Q: The target is a bacterial antibiotic biosynthesis monooxygenase: MLARTWRGVTKATDADAYQTYLEETGLKNYRATPGNLGAYCLRRVHGERAEFLLVTLWESMDAIRRFAGPSPEQAVFYPEDERFLIDKDLHVTHYEVPFASVAGAR

The starting design is a 90-residue minibinder: QDFDPGSPEDVRRAARTYDVLDPEDRAAFVRFLERAAEVAAEKGDPGMAFALRQRARIIENADPDNPYLEEFGEVVSEFLEEHFVPLLAQ

In silico complex, binder last:
């Protein structure tokens, strides 16, 4: 199991709008990709800034390539990202996930 | 060949026609995907429109010598048939 992580920063005042944008565009796309195991959108507001950390879980690097294409370490940005993001990762980071425990089956 | 992205039959034919390893086919496939995204937006599905534009951008910007490009082209063709065609058939 692999984790794919990406971090971006908005103004604090844009945090809710950017969160809605991520839900409408990103979340559905993750779930449509065979081999996606889940996604977390983490948000932290501190002062005038909001930090977003997207953590998506995948069966394999082949599954990540089905989502992200042939160069999976590259982040893909769209014009709407420029509207919100004041800082962002240009490359995504992949981690091995040797174990995980998710509460929710209860 | 000019496929109609609003026609389920034309989308199925387009999905089987373009060879992303051929530069002219790759460019034509990118244009087709961008047009399909416009159709998805007109049908009120911004998530599908985004997903199609994302795939078009990935193919357009890919290194033509990348060993995974051909497989990704096949994944996009499968995505069109499995997810986009049903949107058109509503």
């Amino acid at each position: 199991m692999l984790a794919r992580t990406w971090r971006g920063v908005t103004k604090a005042t844009d945090a809710d709008a950017y969160q809605t944008y991520l839900e409408e565009t990103g979340l559905k796309n993750y779930r449509a990709t065979p081999g996606n195991l889940g996604a977390y959108c983490l948000r932290r507001v501190h002062g005038e800034r909001a930090e977003f950390l997207l953590v998506t879980l995948w069966e394999s690097m082949d599954a990540i390539r089905r989502f992200a294409g042939p160069s999976p370490e590259q982040a893909v940005f769209y014009p709407e990202d420029e509207r919100f993001l004041i800082d962002k990762d240009l490359h995504v980071t992949h981690y091995e996930v040797p174990f995980a425990s998710v509460a929710g089956a209860r | 060949q000019d496929f109609d992205p609003g026609s389920p039959e034309d989308v199925r034919r387009a999905a089987r026609t373009y060879d992303v390893l051929d530069p002219e086919d790759r460019a034509a496939f990118v244009r087709f995907l961008e047009r399909a995204a416009e159709v998805a937006a007109e049908k009120g599905d911004p998530g599908m429109a985004f997903a199609l534009r994302q795939r078009a951008r990935i193919i357009e910007n890919a290194d033509p010598d990348n060993p995974y490009l051909e497989e990704f082209g096949e994944v996009v063709s499968e995505f069109l048939e499995e997810h986009f065609v049903p949107l058109l058939a509503q």

How does it sit on the target?

A: Every structure and effect described here comes from prediction, not measurement. In the binder's third helix, Phe50 lies against target Thr25 and Tyr78, Gln54 and Arg55 hydrogen-bond to target Asn29, and Ile58 meets target Ala68. Loop residue Asn66 hydrogen-bonds to target Ser71 and the Pro70 backbone. From the fourth helix, Tyr68, Phe72 and Val75 cover target Arg65, Arg66, Gly69 and Pro70, while Phe79 and His83 rest on target Ala32.

Q: With that as the baseline, what does Arg55Asn/Ile58Thr/Tyr68Glu do?

A: It is predicted to be very damaging. The variant has no reliable placement, so its contacts are unknown. Plausibly, the shorter, polar replacements cannot maintain the bond to target Asn29 or the packing on Ala68, Arg65 and Pro70.

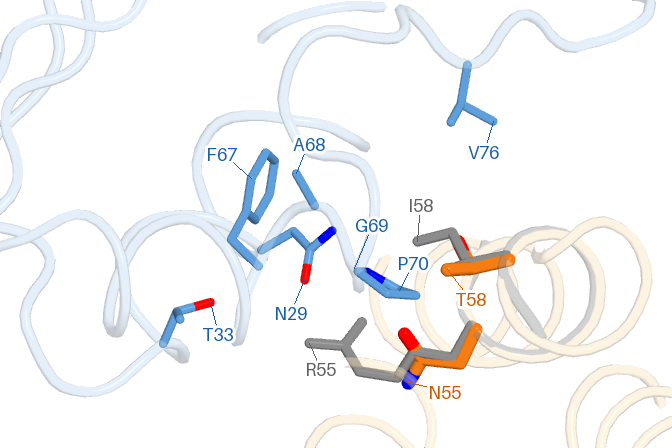
Ile58Thr and Arg55Asn are overlaid on the baseline pose near target Asn29 and Ala68, with old side chains gray, new ones orange and target residues blue. Each close-up shows one of several predicted models, with close polar atoms joined by dashes; only those that persist from model to model count as bonds in the text.

Q: What about His83Asn alone?

A: It ranks far lower. Histidine rests on target Ala32, and the smaller asparagine may cover it less well, but the pose is too uncertain to tell.

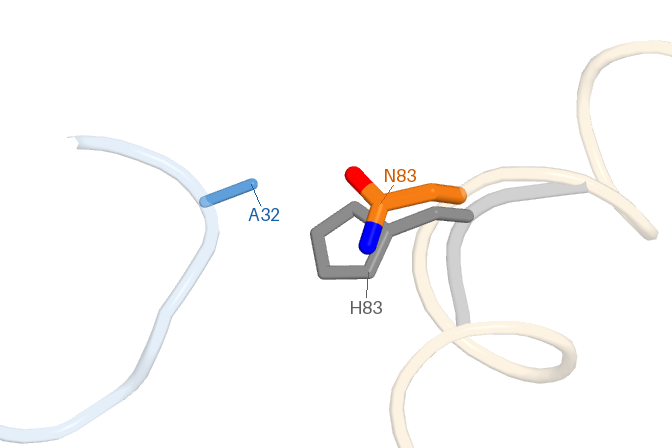
His83Asn is overlaid on the baseline pose beside target Ala32.

Q: And Gln54Arg/Asn66Asp/His83Asn?

A: This also ranks far lower, with no dependable pose. It alters the binder's partners for target Asn29, Pro70, Ser71 and Ala32 at once, so the cause is unclear.

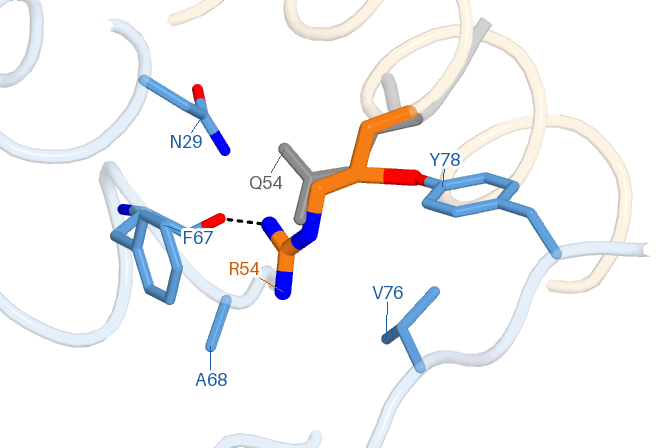
Gln54Arg is shown with target Asn29, Phe67 and Tyr78.

Q: How does Phe50Thr/Arg53Tyr/Asn66Tyr fare?

A: The prediction is severe damage, and the binder cannot be placed with confidence. Losing the ring against target Thr25 and Tyr78 may contribute, as may replacing the amide that bonds to target Ser71. Binder Arg53 only grazes Tyr78 in the baseline.

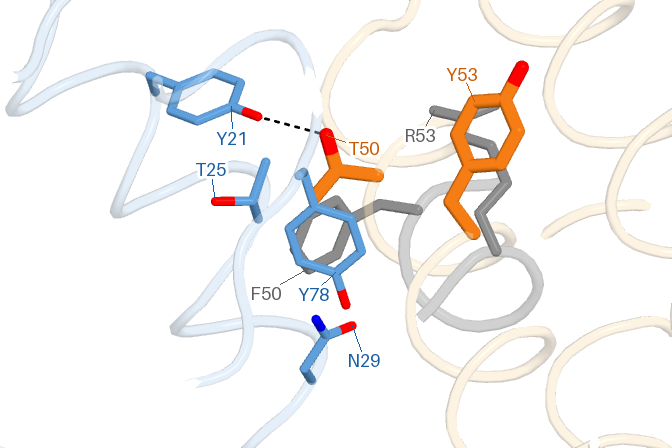
Phe50Thr and Arg53Tyr appear near target Thr25 and Tyr78.

Q: What happens with Gln54Arg/Val75Tyr/His83Asn?

A: It ranks higher and becomes the baseline. Arg54 trades the bond to target Asn29 for hydrogen bonds to Tyr78 and the Phe67 backbone, packing against both despite the nearby positive charge of target Arg4. Tyr75 keeps valine's contact with target Arg66, while Asn83 only brushes target Ala32. Two of these mutations also appear in a far lower-ranked variant, so adding Tyr75, keeping Asn66, or both seem to make the difference.

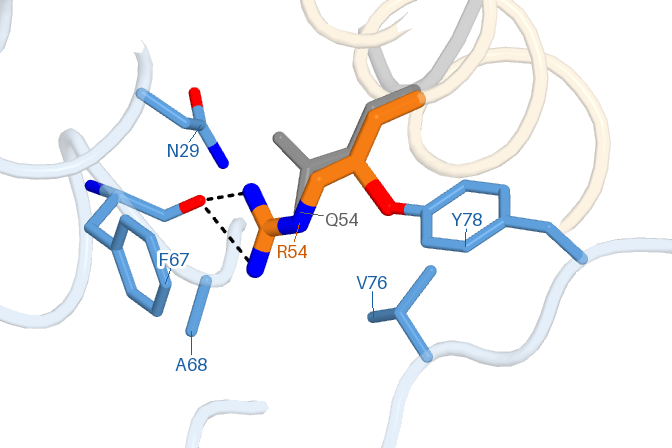
Gln54Arg is drawn among target Asn29, Phe67 and Tyr78.

Q: How about Asp45Ile/Arg54Asp/Phe79Gln?

A: It is predicted to be highly damaging. The salt bridge from Asp45 to target Lys28 disappears, as does Phe79's packing on target Ala32. The short Asp54 merely skims target Val76 and Phe77, without arginine's hydrogen bonds, and the binder shifts.

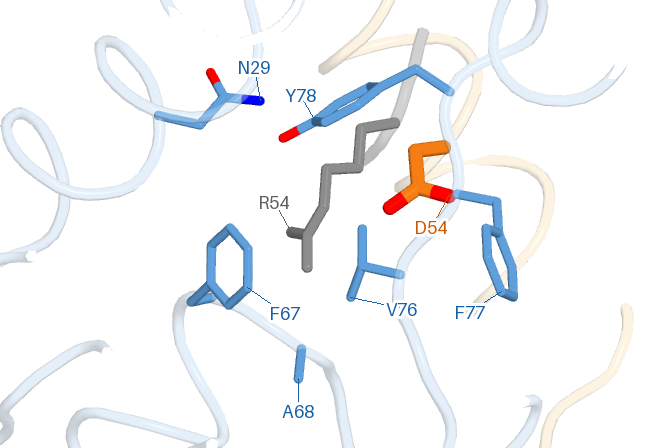
Arg54Asp is shown with target Phe67, Val76, Phe77 and Tyr78.

Q: And Ala51Pro/Arg53Phe/Arg55Gln?

A: These are predicted to be tolerated, without a gain, so the baseline stays. Gln55 gives up the hydrogen bond to target Asn29, but Pro51 packs against that residue, perhaps compensating. Phe53, like the arginine, hardly reaches target Tyr78.

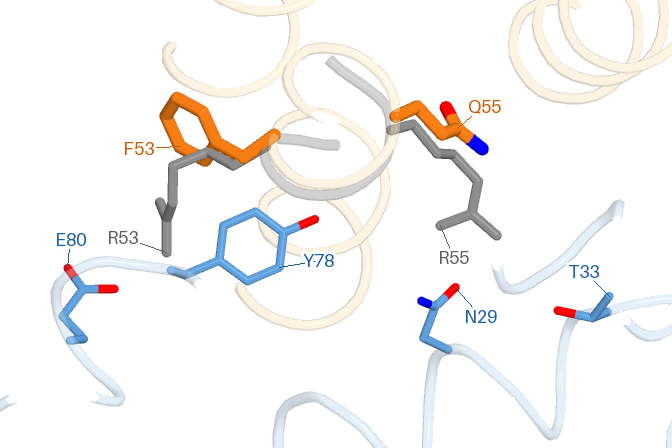
Arg53Phe and Arg55Gln appear with target Asn29 and Tyr78.

Q: What does Arg55Lys do by itself?

A: It ranks about level and is not carried forward. Lysine, another long, positive donor, preserves the hydrogen bond to target Asn29.

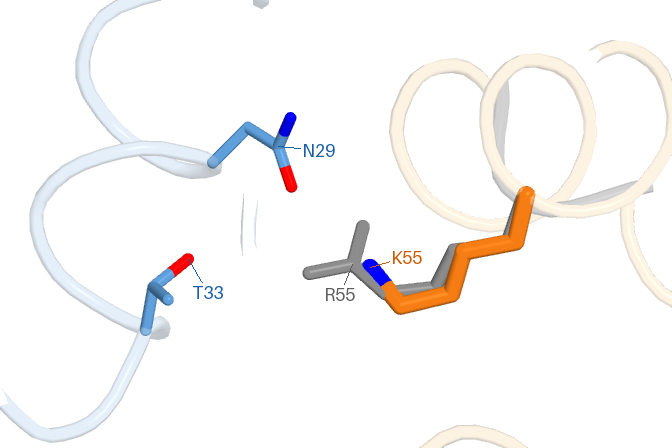
Arg55Lys is drawn beside target Asn29 and Thr33.

Q: What about Tyr75Met/Phe79Lys/Asn83Leu?

A: That variant ranks far lower. Met75 still lies against target Arg66, but neither Lys79 nor Leu83 holds on to target Ala32. A charged lysine is probably a poor substitute for a ring over that small nonpolar side chain.

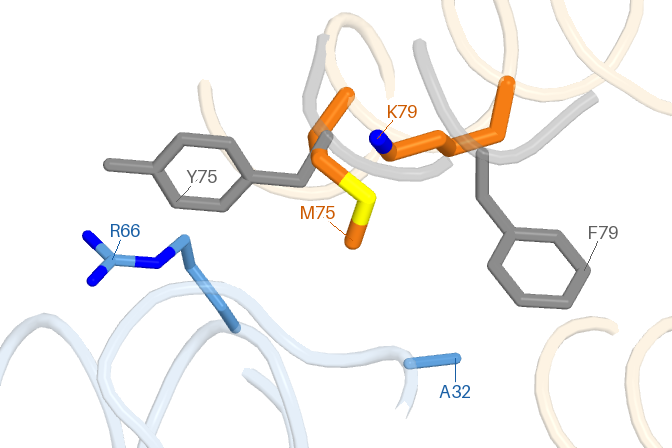
Tyr75Met and Phe79Lys are shown with target Ala32 and Arg66.

Q: And Pro46Val/Leu69Phe/Phe79Ala?

A: Heavy damage is predicted. Ala79 loses target Ala32, Phe69 only grazes target Pro70 where leucine packs, and Val46 makes a glancing contact with target Glu24 and Thr25. The binder shifts, losing its bonds to target Lys28 and Asn29. Removing Phe79 again accompanies a large drop, though always alongside other mutations.

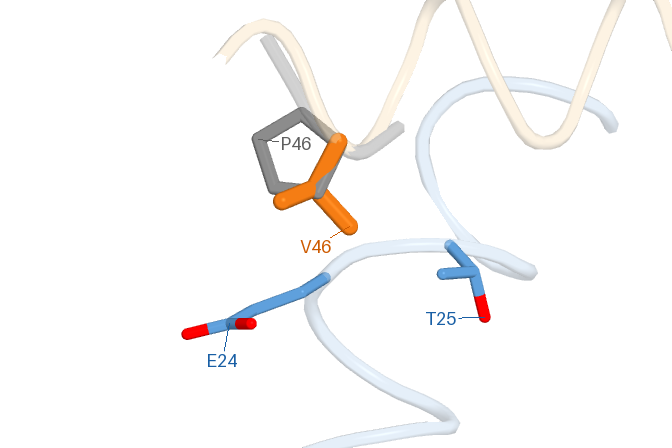
Pro46Val appears beside target Glu24 and Thr25.

Q: How does Phe50Ser/Tyr68Trp/Leu69Phe compare?

A: It ranks much lower. In the baseline these positions cover target Thr25, Tyr78, Arg65 and Pro70. Here the binder moves and none keeps a stable contact, perhaps because both interface helices are disturbed together.

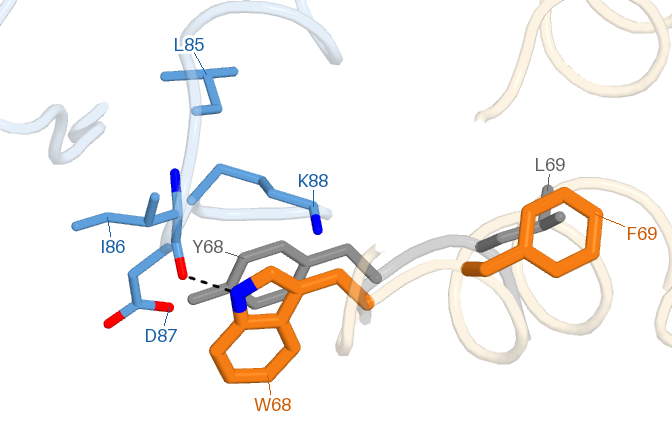
Tyr68Trp and Leu69Phe are shown with the binders superimposed, near target Leu85, Ile86, Asp87 and Lys88.

Q: What comes of Arg55Phe/Leu69Ala/Tyr75Phe?

A: It is predicted to be strongly damaging. Phe75 retains target Arg66 and adds Pro34, but the Phe55 ring cannot hydrogen-bond to target Asn29, and Ala69 scarcely reaches target Pro70. Those losses may outweigh the added packing.

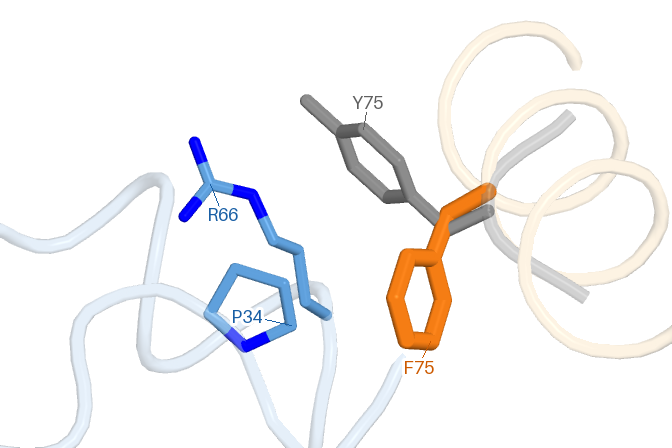
Tyr75Phe is drawn with target Pro34 and Arg66.

Q: And Phe72Trp?

A: This single mutation ranks far lower, leaving no trustworthy pose. Phe72 fits against target Arg66, Gly69 and Pro70. Glycine lets a ring approach the backbone closely, and such a fit may leave no room for the larger indole.

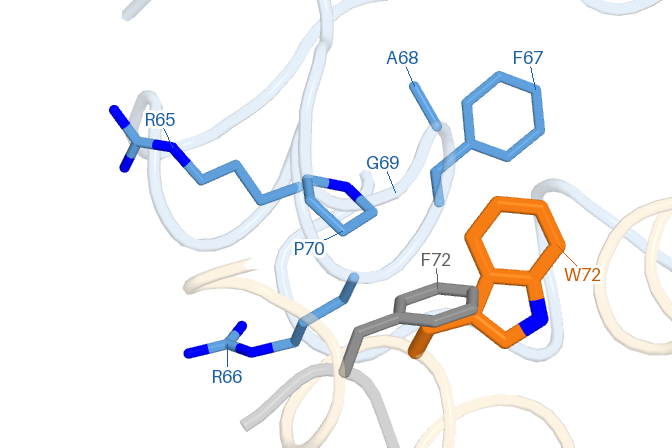
Phe72Trp is overlaid on the baseline pose near target Arg66, Gly69 and Pro70.

Q: What does Leu21Gly/Arg57Met/Glu78Ala do?

A: It is predicted to be advantageous, and all three mutations join the baseline. None of the original residues contacts the target consistently. Met57 now packs against target Tyr78, a good match for a flexible nonpolar side chain, and binder Pro46 gains target Glu24. Gly21 and Ala78 in the binder remain out of contact but could help indirectly.

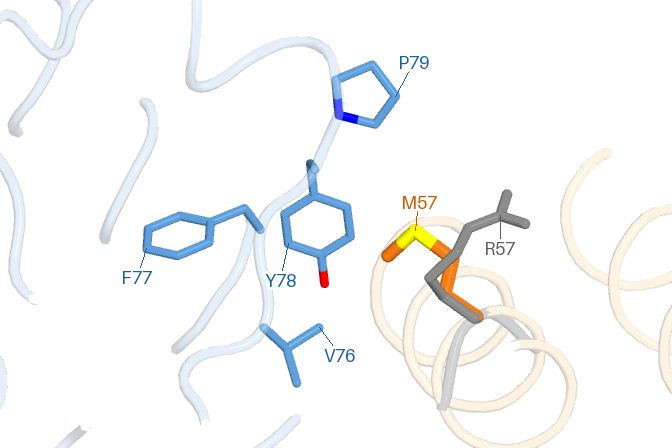
Arg57Met is shown with target Val76, Phe77, Tyr78 and Pro79.

Q: How about Asp45Ser/Phe50His/Arg53Lys?

A: It ranks far lower. In this baseline, Asp45 and Arg53 form salt bridges to target Lys28 and Glu80, respectively, while Phe50 nestles among target Tyr21, Glu24, Thr25 and Tyr78. The variant adopts a different pose, with both bridges gone and the more polar His50 against target Val76.

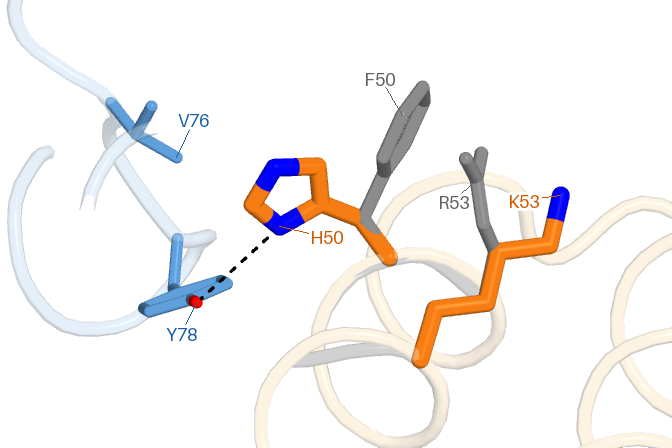
Phe50His and Arg53Lys are shown with the binders superimposed, near target Val76 and Tyr78.

Q: And Arg53Tyr alone?

A: It ranks lower. Tyrosine keeps the packing on target Tyr78 and adds Pro79, but forfeits the salt bridge to Glu80, and binder Pro46, Met48 and Phe50 each lose some packing. The charge pair seems worth more than a ring here.

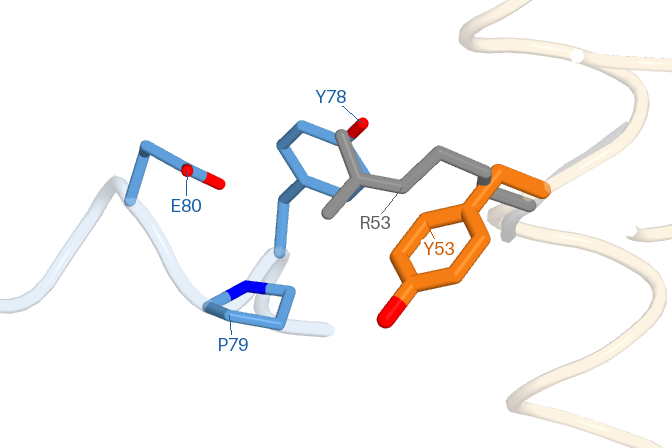
Arg53Tyr appears with target Tyr78, Pro79 and Glu80.

Q: What does Arg55Lys do on this baseline?

A: Here it is predicted to be advantageous and is kept. The hydrogen bond to target Asn29 persists, while binder Tyr75 gains target Pro34 and Phe50 loses target Tyr21. These contacts do not clearly explain the gain. Since the same mutation is neutral on the earlier baseline, its value appears to depend on the surrounding sequence.

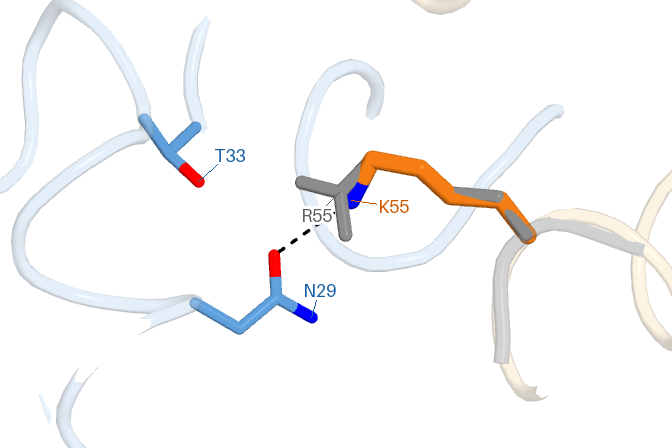
Arg55Lys is shown near target Asn29 and Thr33.

Q: What about Phe50Tyr/Arg53Gln/Tyr68Phe?

A: The variant ranks much lower. Tyr50 loses packing on target Glu24 and a backbone hydrogen bond to Tyr78, and neutral Gln53 cannot form the salt bridge to target Glu80. Phe68 retains target Arg65 and Pro70, which points tentatively to the other two mutations.

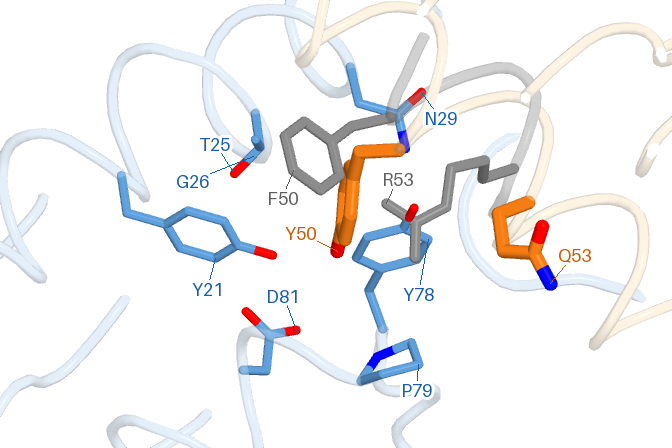
Phe50Tyr and Arg53Gln are drawn with target Tyr21, Thr25 and Tyr78.

Q: And Leu69Ile?

A: It is predicted to be very damaging. Both side chains only brush target Pro70, so the local contact does not explain it. Packing on target Glu24 and Lys28 is lost farther away, suggesting that isoleucine's branching near the backbone may alter how the binder's helices sit.

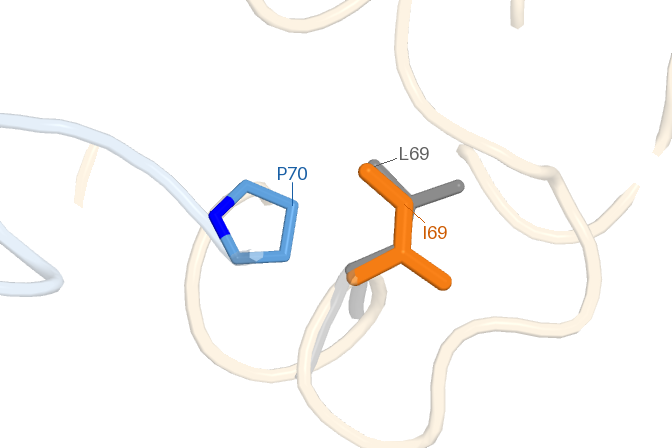
Leu69Ile appears beside target Pro70.

Q: Which design ranks highest overall?

A: The one carrying Leu21Gly/Gln54Arg/Arg55Lys/Arg57Met/Val75Tyr/Glu78Ala/His83Asn, which ranks far above the start and has a confidently predicted interface. Its sequence is: QDFDPGSPEDVRRAARTYDVGDPEDRAAFVRFLERAAEVAAEKGDPGMAFALRRKAMIIENADPDNPYLEEFGEYVSAFLEENFVPLLAQ

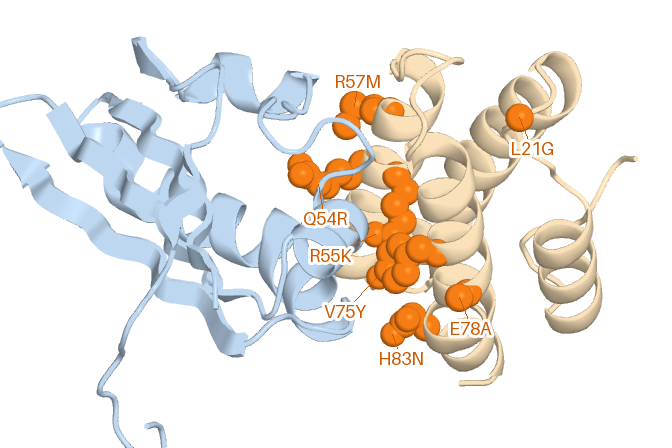
The whole final complex has the target in pale blue, the binder in pale orange and side chains that differ from the start as orange spheres.

Q: What does this target want from a binder?

A: The predictions favor surrounding target Tyr78 with a ring and long side chains from the third helix: Phe50, Arg53, Arg54 and Met57. Around that patch, they favor Asp45 opposite target Lys28, Arg53's positive charge opposite target Glu80, and Lys55 donating a hydrogen bond to target Asn29. Farther along, the preferred design keeps Asn66 bonded to target Pro70 and Ser71, lays aromatic Tyr68, Phe72 and Tyr75 over the target's Arg65 to Pro70 stretch, and covers target Ala32 with Phe79.

Single mutations argue against tryptophan at binder position 72, isoleucine at 69 and tyrosine at 53. Combined mutations argue, less directly, against replacing Phe50, Phe79 or Asp45. Asn83 also calls for caution: it is present in the top design, yet on its own it is predicted to be very damaging.